The surface that this nanobody covered was mostly helical, with small side chains of alanine, valine and threonine lying among charged ones, chiefly arginine and lysine. It belonged to a metalloregulator of the ArsR/SmtB family of transcription factors, from Pelagibacterium.

Target: MTEIGVIGANSVVSTQDRNSVIFTAISDPHRRAIVERLARNGPMTVGELSTPFAISAPAISRHLKVLEAAGVVRRTVDRQWRVCQLELAGLRQVRSWLETVLTAND

Starting nanobody: QVQLQESGGGLVQPGGSLRLSCAASGSTSLIVGMGWYRQAPGKQRELVAAINFVDRLDYADSVKGRFTISRDNAKNTVYLQMNSLKPEDTAVYYCTALDAATAEDYWGQGTQVTVSS

Computed backbone of the complex, before any changes:
């Protein structure tokens, strides 16, 4: 039984749903491309992430801001560079939800 | 779609404390972060503190150890506890919320904080 089954009874209801946040964060093709590149290459700077895209550096920064706020990406310092890297917990939660849906049709 | 209502500003003496509140209402299900910016006269608006959906915190260096951002269990309200206030903290403080769908920030009207003898 999921925790959702008790929300309407005696629990404090959050207006933020993690699956909705994660799906929205990765719904954009550029944000998915960023995630794929980080999965493949490991940590990358904003400059490295910007280079192959046909969109501006400010647009890449806005996409990264959304990914970071949703907990899909984390920014850290590597030497004196700010690098972006994946946070996998949210993506694993979405995967788990998908597995639940896919197996429910048995 | 998202409305932000700030409160808690005012006049305080140096060394004093204030607690700012910001309540978000409307279509909040896609808000992934909230925070506070401030703008002093003649200066650019600057980040003060932010908290994201996974409770990761970010503070300006000038306020670390003195200010604390937090949110309630419903995650619709954020607070900024401001301790050991200094005259350079005088500014209009704006609440912000980041909308994941548009990748843009919503802004409150601002609340004045004045630290003066």
């Amino acid at each position: 039984m999921t925790e959702i089954g008790v929300i309407g009874a005696n629990s404090v209801v959050s207006t933020q749903d993690r699956n909705s946040v994660i799906f929205t964060a990765i719904s954009d093709p550029h944000r998915r491309a960023i995630v794929e590149r980080l999965a493949r290459n490991g940590p990358m700077t904003v400059g490295e992430l910007s280079t192959p895209f046909a969109i501006s550096a400010p647009a890449i920064s806005r996409h990264l801001k959304v990914l970071e706020a949703a907990g899909v990406v984390r920014r850290t310092v590597d030497r004196q560079w700010r690098v972006c890297q994946l946070e996998l917990a949210g993506l694993r939660q979405v995967r788990s939800w998908l597995e639940t849906v896919l197996t429910a049709n048995d | 779609q998202v409305q932000l209502q700030e409160s808690g500003g005012g006049l305080v003496q140096p060394g004093g404390s204030l607690r700012l509140s910001c309540a978000a209402s409307g279509s909040t299900s896609l808000i992934v972060g909230m925070g506070w910016y401030r703008q002093a006269p003649g200066k650019q608006r600057e980040l003060v503190a932010a908290i994201n959906f996974v409770d990761r915190l970010d503070y300006a260096d000038s306020v670390k150890g003195r200010f604390t951002i937090s949110r309630d269990n419903a995650k619709n309200t954020v607070y900024l506890q401001m301790n050991s206030l200094k005259p350079e903290d005088t500014a209009v403080y704006y609440c912000t919320a980041l909308d994941a769908a548009t990748a843009e920030d919503y802004w409150g009207q601002g609340t004045q904080v004045t630290v003066s003898s």

Every structure here was predicted, and every effect came from a model's score for the interface, not from measurement. Residues are numbered sequentially along each chain, without an antibody numbering scheme. All changes were in the nanobody, and each step was made on the running best and compared with it.

At the start, the nanobody's CDR1 lay against the target's Gln16, Val21, Thr24 and Ala69. CDR2 reached from Gln16 and Arg18 to Gly71 and Glu87, and CDR3 met Thr24, Arg62, Lys65 and Val66.

## Step 1: positions 29 and 53

Ser29→Phe in CDR1 and Phe53→Ile in CDR2 together lowered computed binding. Ser29 had made no lasting contact, whereas Phe53 had rested against the target's Gln16, Arg18 and Val21, with a backbone hydrogen bond to Ala69. Isoleucine may have fitted the ring's place poorly, but the variant could not be placed reliably, and either change could have been responsible.

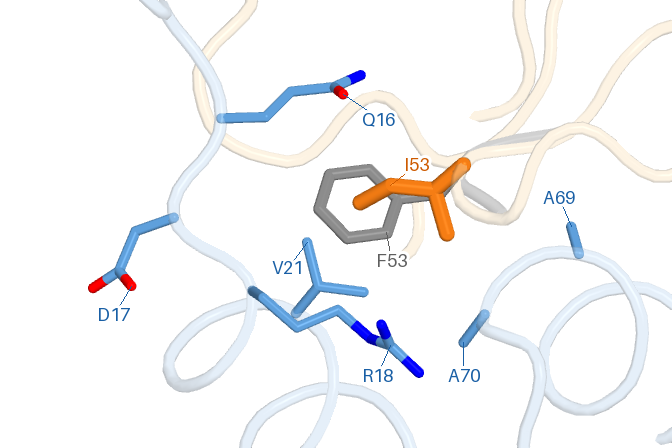
Phe53→Ile near the target's Gln16, Arg18, Val21 and Ala69, with the old side chain gray, the new one orange and target residues blue. Each close-up shows one of several predicted models, with close polar atoms joined by dashes; only those that persist from model to model count as bonds in the text.

## Step 2: positions 52, 98 and 100

Asn52→Gln in CDR2, with Leu98→Asp and Ala100→Leu in CDR3, was predicted to impair binding. Asn52 had hydrogen-bonded to the backbone of the target's Glu68, Leu98 had lain against Lys65 and Val66, and Ala100 had touched Thr24. Aspartate beside a valine, or extra bulk at the other two sites, could have been costly, though no dependable pose emerged to show which.

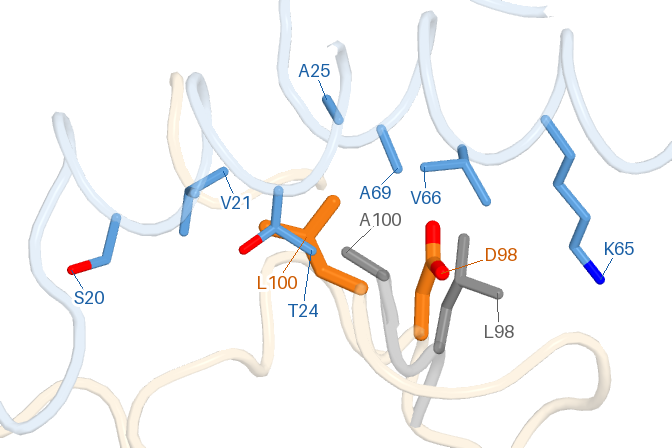
Ala100→Leu and Leu98→Asp, laid onto the earlier design's pose, near the target's Thr24, Lys65 and Val66.

## Step 3: positions 53 and 105

The pair Phe53→Trp and Asp105→Phe was inferior by the score. It enlarged the ring beside the target's Val21 and removed the CDR3 acid that had formed a salt bridge with Lys65. Both were plausible costs, but the new contacts were uncertain.

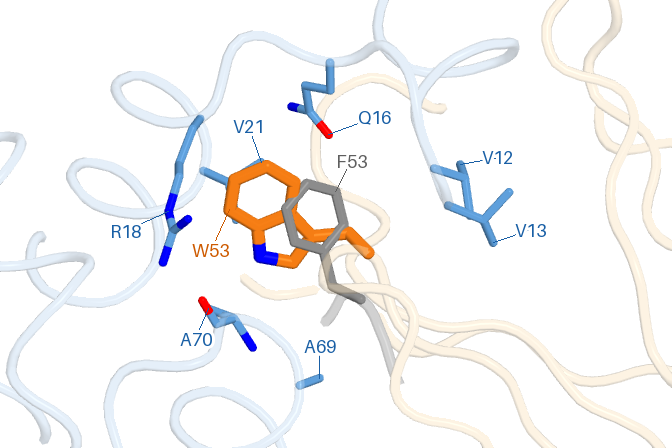
Phe53→Trp near the target's Gln16, Arg18, Val21 and Ala69.

## Step 4: positions 28, 53 and 105

With Thr28→Ser, Phe53→Tyr and Asp105→Leu, computed binding went down. Thr28, in CDR1, had no regular partner on the target. Leucine could not replace the charge pairing with the target's Lys65, and tyrosine added a polar group to a packed ring. With the pose unsettled, their effects could not be separated.

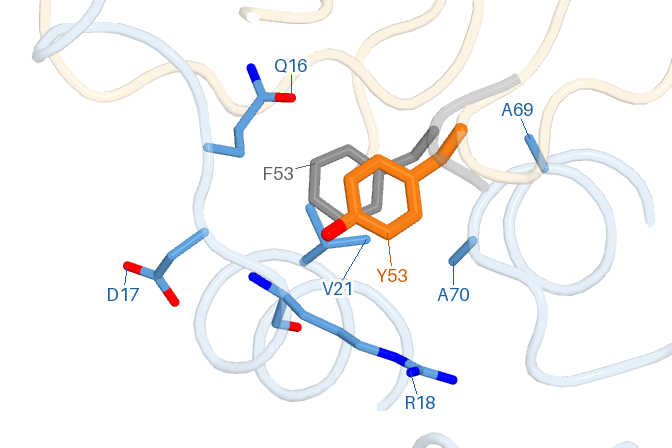
Phe53→Tyr near the target's Arg18, Val21 and Ala69.

## Step 5: positions 31 and 53

Ile31→Pro and Phe53→Leu gave a design that was inferior by the score. The backbone of Ile31, in CDR1, had hydrogen-bonded to the target's Gln16. Proline lacks an amide hydrogen and restricts a loop's shape, so it may have disturbed that bond, while leucine offered Val21 a different packing surface. The model found no convincing pose to test either idea.

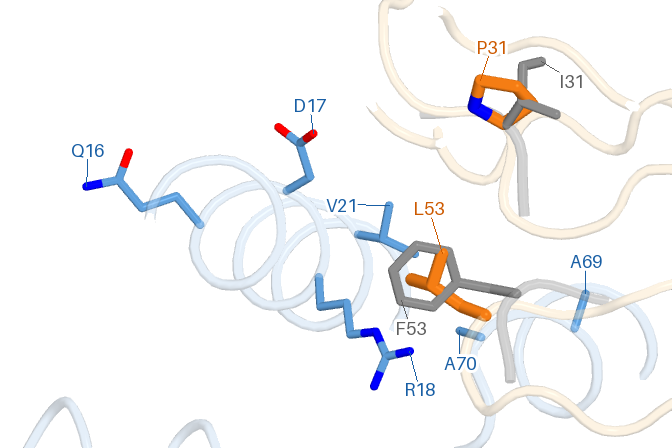
Phe53→Leu and Ile31→Pro near the target's Gln16, Arg18 and Val21.

## Step 6: position 53

Phe53→Tyr alone was predicted to impair binding. The only addition was a hydroxyl on the ring that had packed against the target's Gln16, Arg18 and Val21. This suggested little room for a longer, more polar side chain there, although the variant's placement was too doubtful to confirm it. The starting design remained the running best.

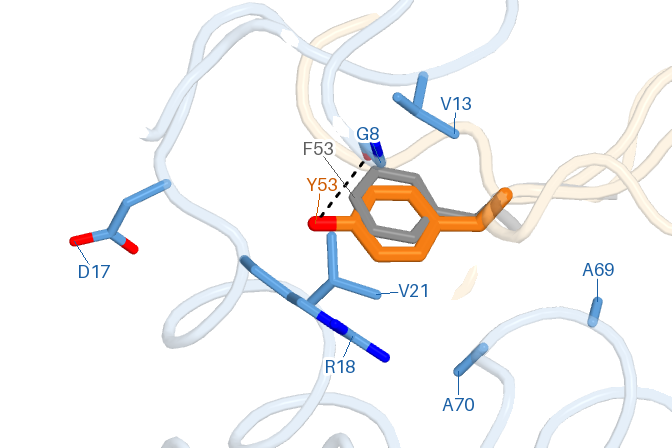
Phe53→Tyr near the target's Asp17, Arg18, Val21 and Ala69.

## Step 7: positions 52 and 104

Asn52→Thr with Glu104→Gly left computed binding about level. Thr52 still touched the target's Ala69 but lacked the hydrogen bond to Glu68, and glycine gave up the CDR3 salt bridge to Arg62. As the nanobody shifted, its Ala103 settled against Arg62, perhaps compensating. Neither polar contact seemed indispensable, and the pair was not kept.

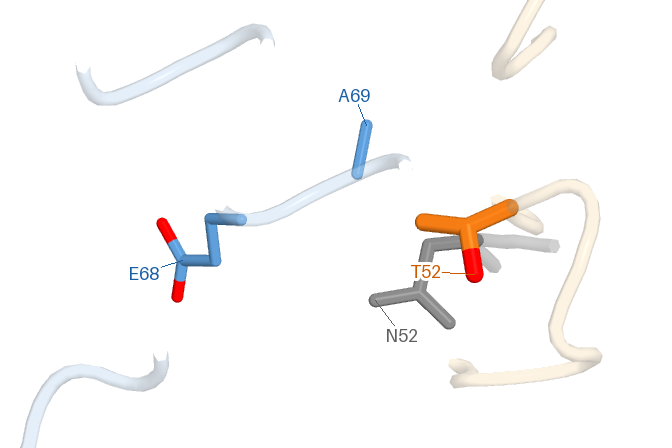
Asn52→Thr beside the target's Glu68 and Ala69.

## Step 8: position 51

Ile51→Val made no appreciable difference to the score. Neither side chain at this CDR2 position held a contact with the target, so trimming one carbon presumably mattered little. Isoleucine stayed.

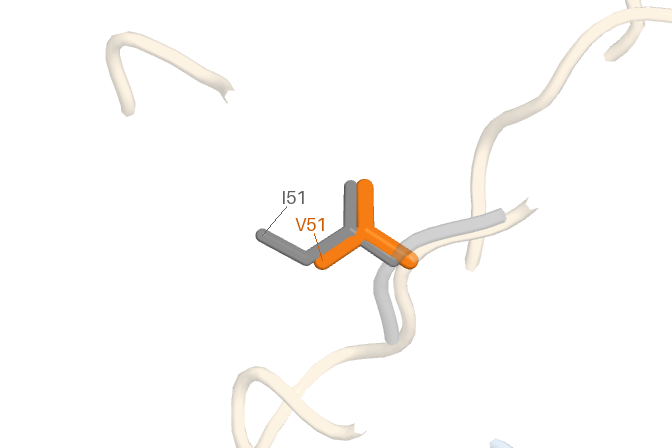
Ile51→Val, with no target residue close enough to be drawn.

## Step 9: positions 28 and 32

Computed binding fell after Thr28→Leu and Val32→Leu, both in CDR1. Val32 had sat against the target's Val21 and Ala69. Leucine is also nonpolar but branches farther from the backbone, which might have altered the fit. No trustworthy pose was obtained, and a role for position 28 could not be excluded.

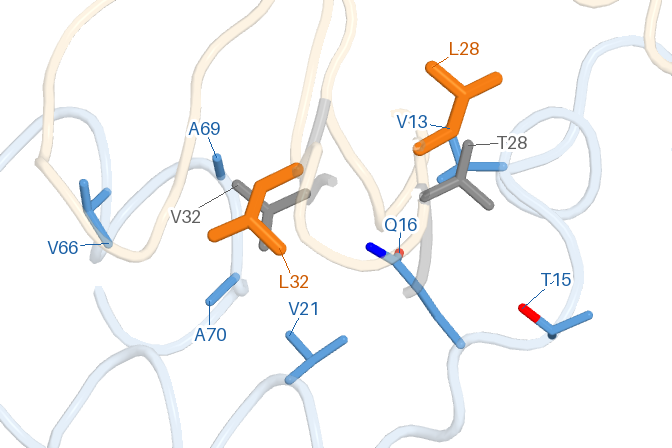
Val32→Leu and Thr28→Leu near the target's Gln16, Val21, Val66 and Ala69.

## Step 10: positions 29, 32 and 53

Ser29→Met, Val32→Pro and Phe53→Trp were together predicted to impair binding. Two residues that had shared the target's Val21 were replaced at once, one by a loop-stiffening proline and the other by a larger ring. Either might have spoiled the packing, but the variant had no well-defined position on the target.

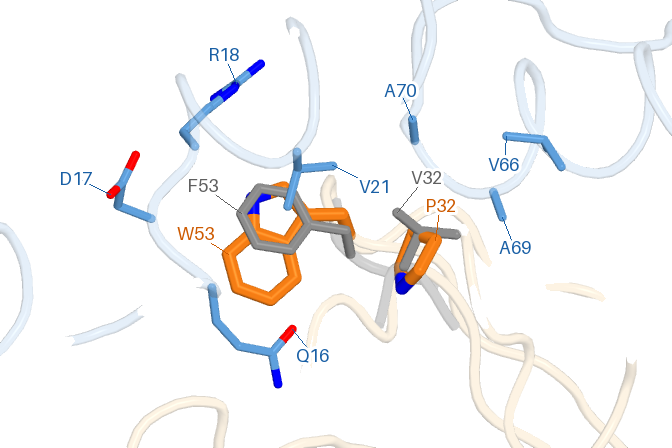
Phe53→Trp and Val32→Pro near the target's Arg18, Val21, Val66 and Ala69.

## Step 11: position 33

Gly33→Glu, in CDR1, raised computed binding and was carried into the running best. Glycine had made no steady contact, and glutamate only grazed the target's Lys65 and Ala69. The pose moved, bringing the nanobody's Leu30 against the target's Ser20 and Val21. Attraction to the lysine or a less flexible loop may have helped, but the glutamate's own contacts hardly explained the gain.

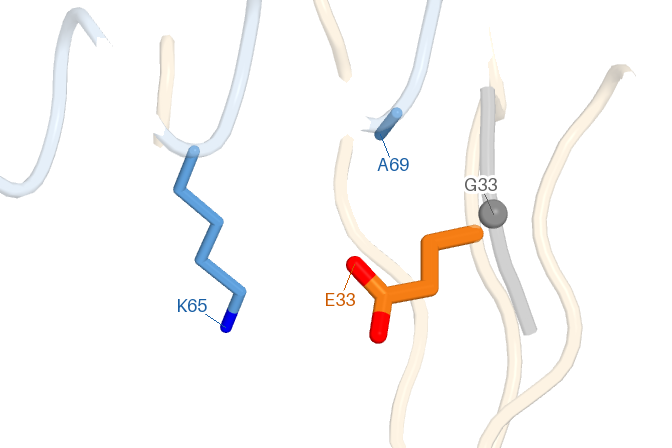
Gly33→Glu beside the target's Lys65 and Ala69.

## Step 12: positions 98 and 105

Leu98→Phe combined with Asp105→Lys was inferior by the score. Phe98 kept the packing on the target's Lys65 and Val66 and added Ala69, while Lys105 lost the salt bridge to Lys65. In the shifted pose, the nanobody's Glu33 paired with that lysine and Phe53 reached Ala70, but Val32 left Ala70 and Val54 left Gly71. Reversing a charge near a target lysine was a likely cost, though it was not tested alone.

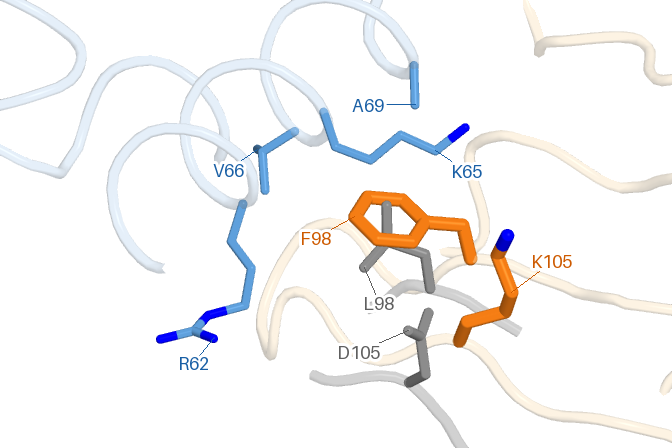
Leu98→Phe and Asp105→Lys near the target's Arg62, Lys65, Val66 and Ala69.

## Step 13: positions 52 and 103

After Asn52→Thr and Ala103→Thr, computed binding dropped. Position 52 lay against the target's Ala69 both before and after. In CDR3, Ala103 had only brushed the target's Arg31, Arg62 and Val66, whereas Thr103 packed on Val66 as the pose moved. These contacts offered no clear reason for the decline, and the pair was discarded.

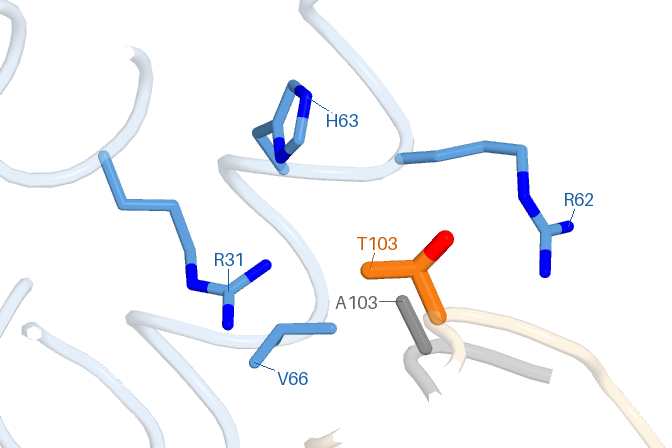
Ala103→Thr near the target's Arg31, Arg62, His63 and Val66.

## Step 14: positions 32 and 53

Val32→Phe with Phe53→Val was predicted to improve binding, and the variant became the running best. Val32 had touched the target's Val21, Ala69 and Ala70. Phe32 kept Val21 and Ala70, left Ala69 and extended to Thr24 and Val66. The smaller Val53 held on to Val21 but let go of Arg18.

The nanobody resettled, with Asn52 hydrogen-bonding to the backbone of the target's Ala69 and Ala103 meeting Arg62, while Leu30 lost Ser20 and Val21 and Val54 lost Gly71. In effect the ring had moved from CDR2 to CDR1, where it spanned a largely nonpolar patch. Shrinking position 53 may have made room for it, which would explain why replacements there fared differently without Phe32.

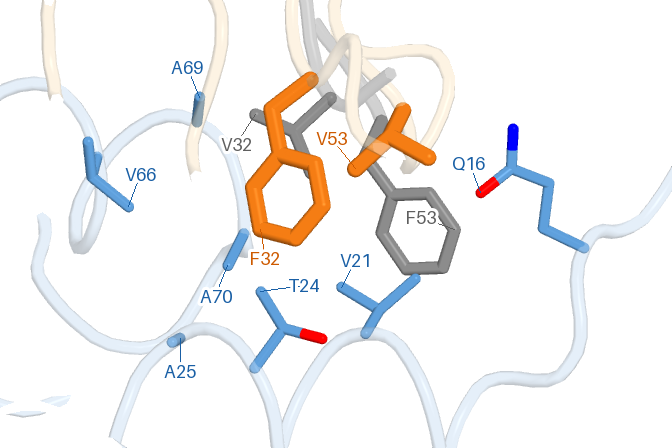
Val32→Phe and Phe53→Val near the target's Val21, Thr24, Val66 and Ala70.

## Step 15: positions 52, 103 and 104

The combination of Asn52→Thr, Ala103→Thr and Glu104→Leu was superior by the score, and all three were kept. In the adjusted pose, Thr52 stayed against the target's Ala69 without the hydrogen bond. Thr103 added a hydrogen bond to the target's Arg62 and packed on both Arg62 and Val66. Leu104 replaced the salt bridge to Arg62 with packing.

Arginine has a hydrocarbon stem as well as a charged tip, so it can suit nonpolar and polar neighbours at once. The same two threonines had lowered computed binding in step 13, so their value apparently depended on Leu104, the changes from step 14, or both.

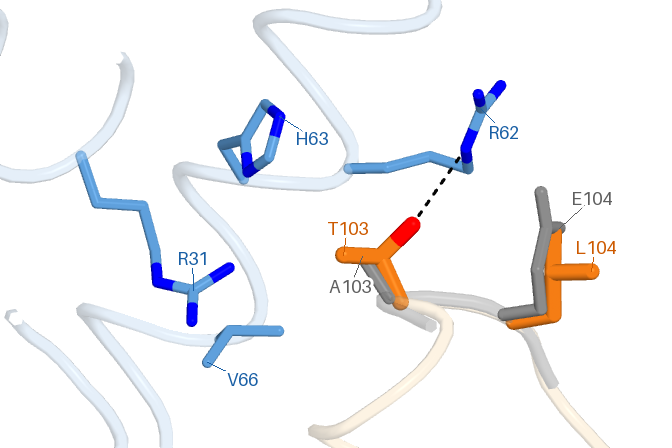
Ala103→Thr and Glu104→Leu near the target's Arg31, Arg62, His63 and Val66.

## Step 16: positions 32 and 52

Phe32→Val and Thr52→Asn sent computed binding sharply down, and neither was kept. Val32 touched the target's Val21, Ala69 and Ala70 but no longer reached Thr24 or Val66, while position 52 remained on Ala69. The pose shifted: the nanobody's Val53 slid from Val21 to Ala70, Val54 moved from Ala70 to Gly71, Leu30 regained Ser20, and Thr103 lost its hydrogen bond to Arg62. Since Asn52 had been compatible with the gain in step 14, losing the ring was the likelier cause, though this remained an inference.

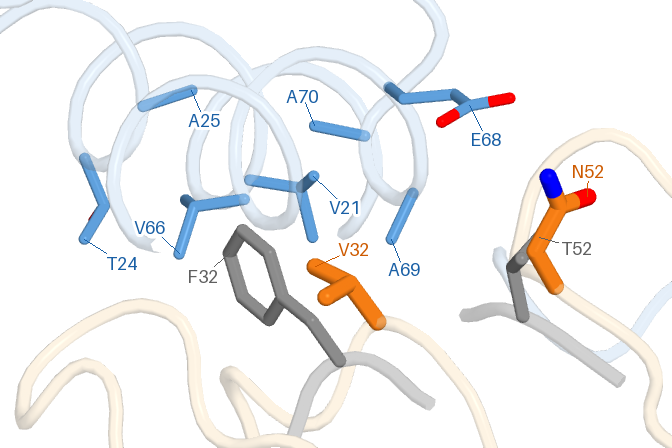
Phe32→Val and Thr52→Asn near the target's Val21, Thr24, Val66, Ala69 and Ala70.

## What the predictions favored

The best design overall came from step 15 and carried Val32→Phe, Gly33→Glu, Asn52→Thr, Phe53→Val, Ala103→Thr and Glu104→Leu. Its predicted binding was far better than that of the start, and its modelled interface was moderately confident.

Final nanobody: QVQLQESGGGLVQPGGSLRLSCAASGSTSLIFEMGWYRQAPGKQRELVAAITVVDRLDYADSVKGRFTISRDNAKNTVYLQMNSLKPEDTAVYYCTALDAATTLDYWGQGTQVTVSS

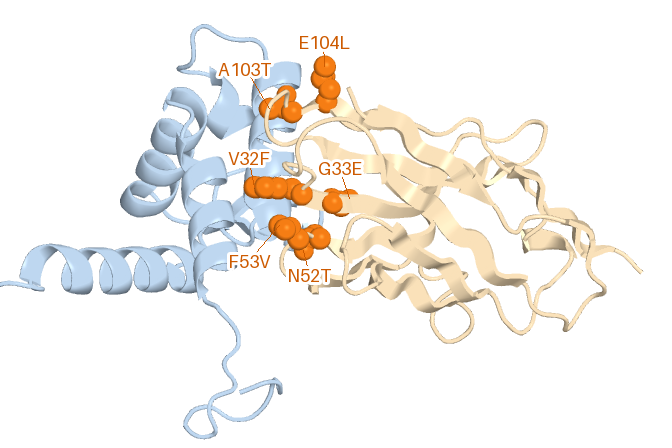
The whole final complex, with the target pale blue, the nanobody pale orange and the side chains that differ from the start as orange spheres.

The predictions favored covering the target's Val21, Thr24, Val66 and Ala70 with an aromatic ring at nanobody position 32. Compact CDR2 side chains accompanied it, with Thr52 on the target's Ala69, Val53 on Val21, and Val54 on Arg18 and Ala70. In CDR3, the preferred design had leucine at 98 against the target's Lys65 and Val66, and met Arg62 with a small hydrogen-bonding residue at 103 and a nonpolar one at 104. It retained salt bridges from the nanobody's Asp105 to the target's Lys65 and from Arg56 to Glu87. Glutamate at 33 was also favored, despite little direct contact.

The predictions argued against tyrosine at 53 in the starting design and against having valine at both 32 and 53. Variants that removed the acid at 105, put proline at 31 or 32, or put tryptophan at 53 also fared worse, though always alongside other changes. Above all, the predictions favored choosing neighbouring side chains together, with one ring on the target's nonpolar patch and smaller residues around it.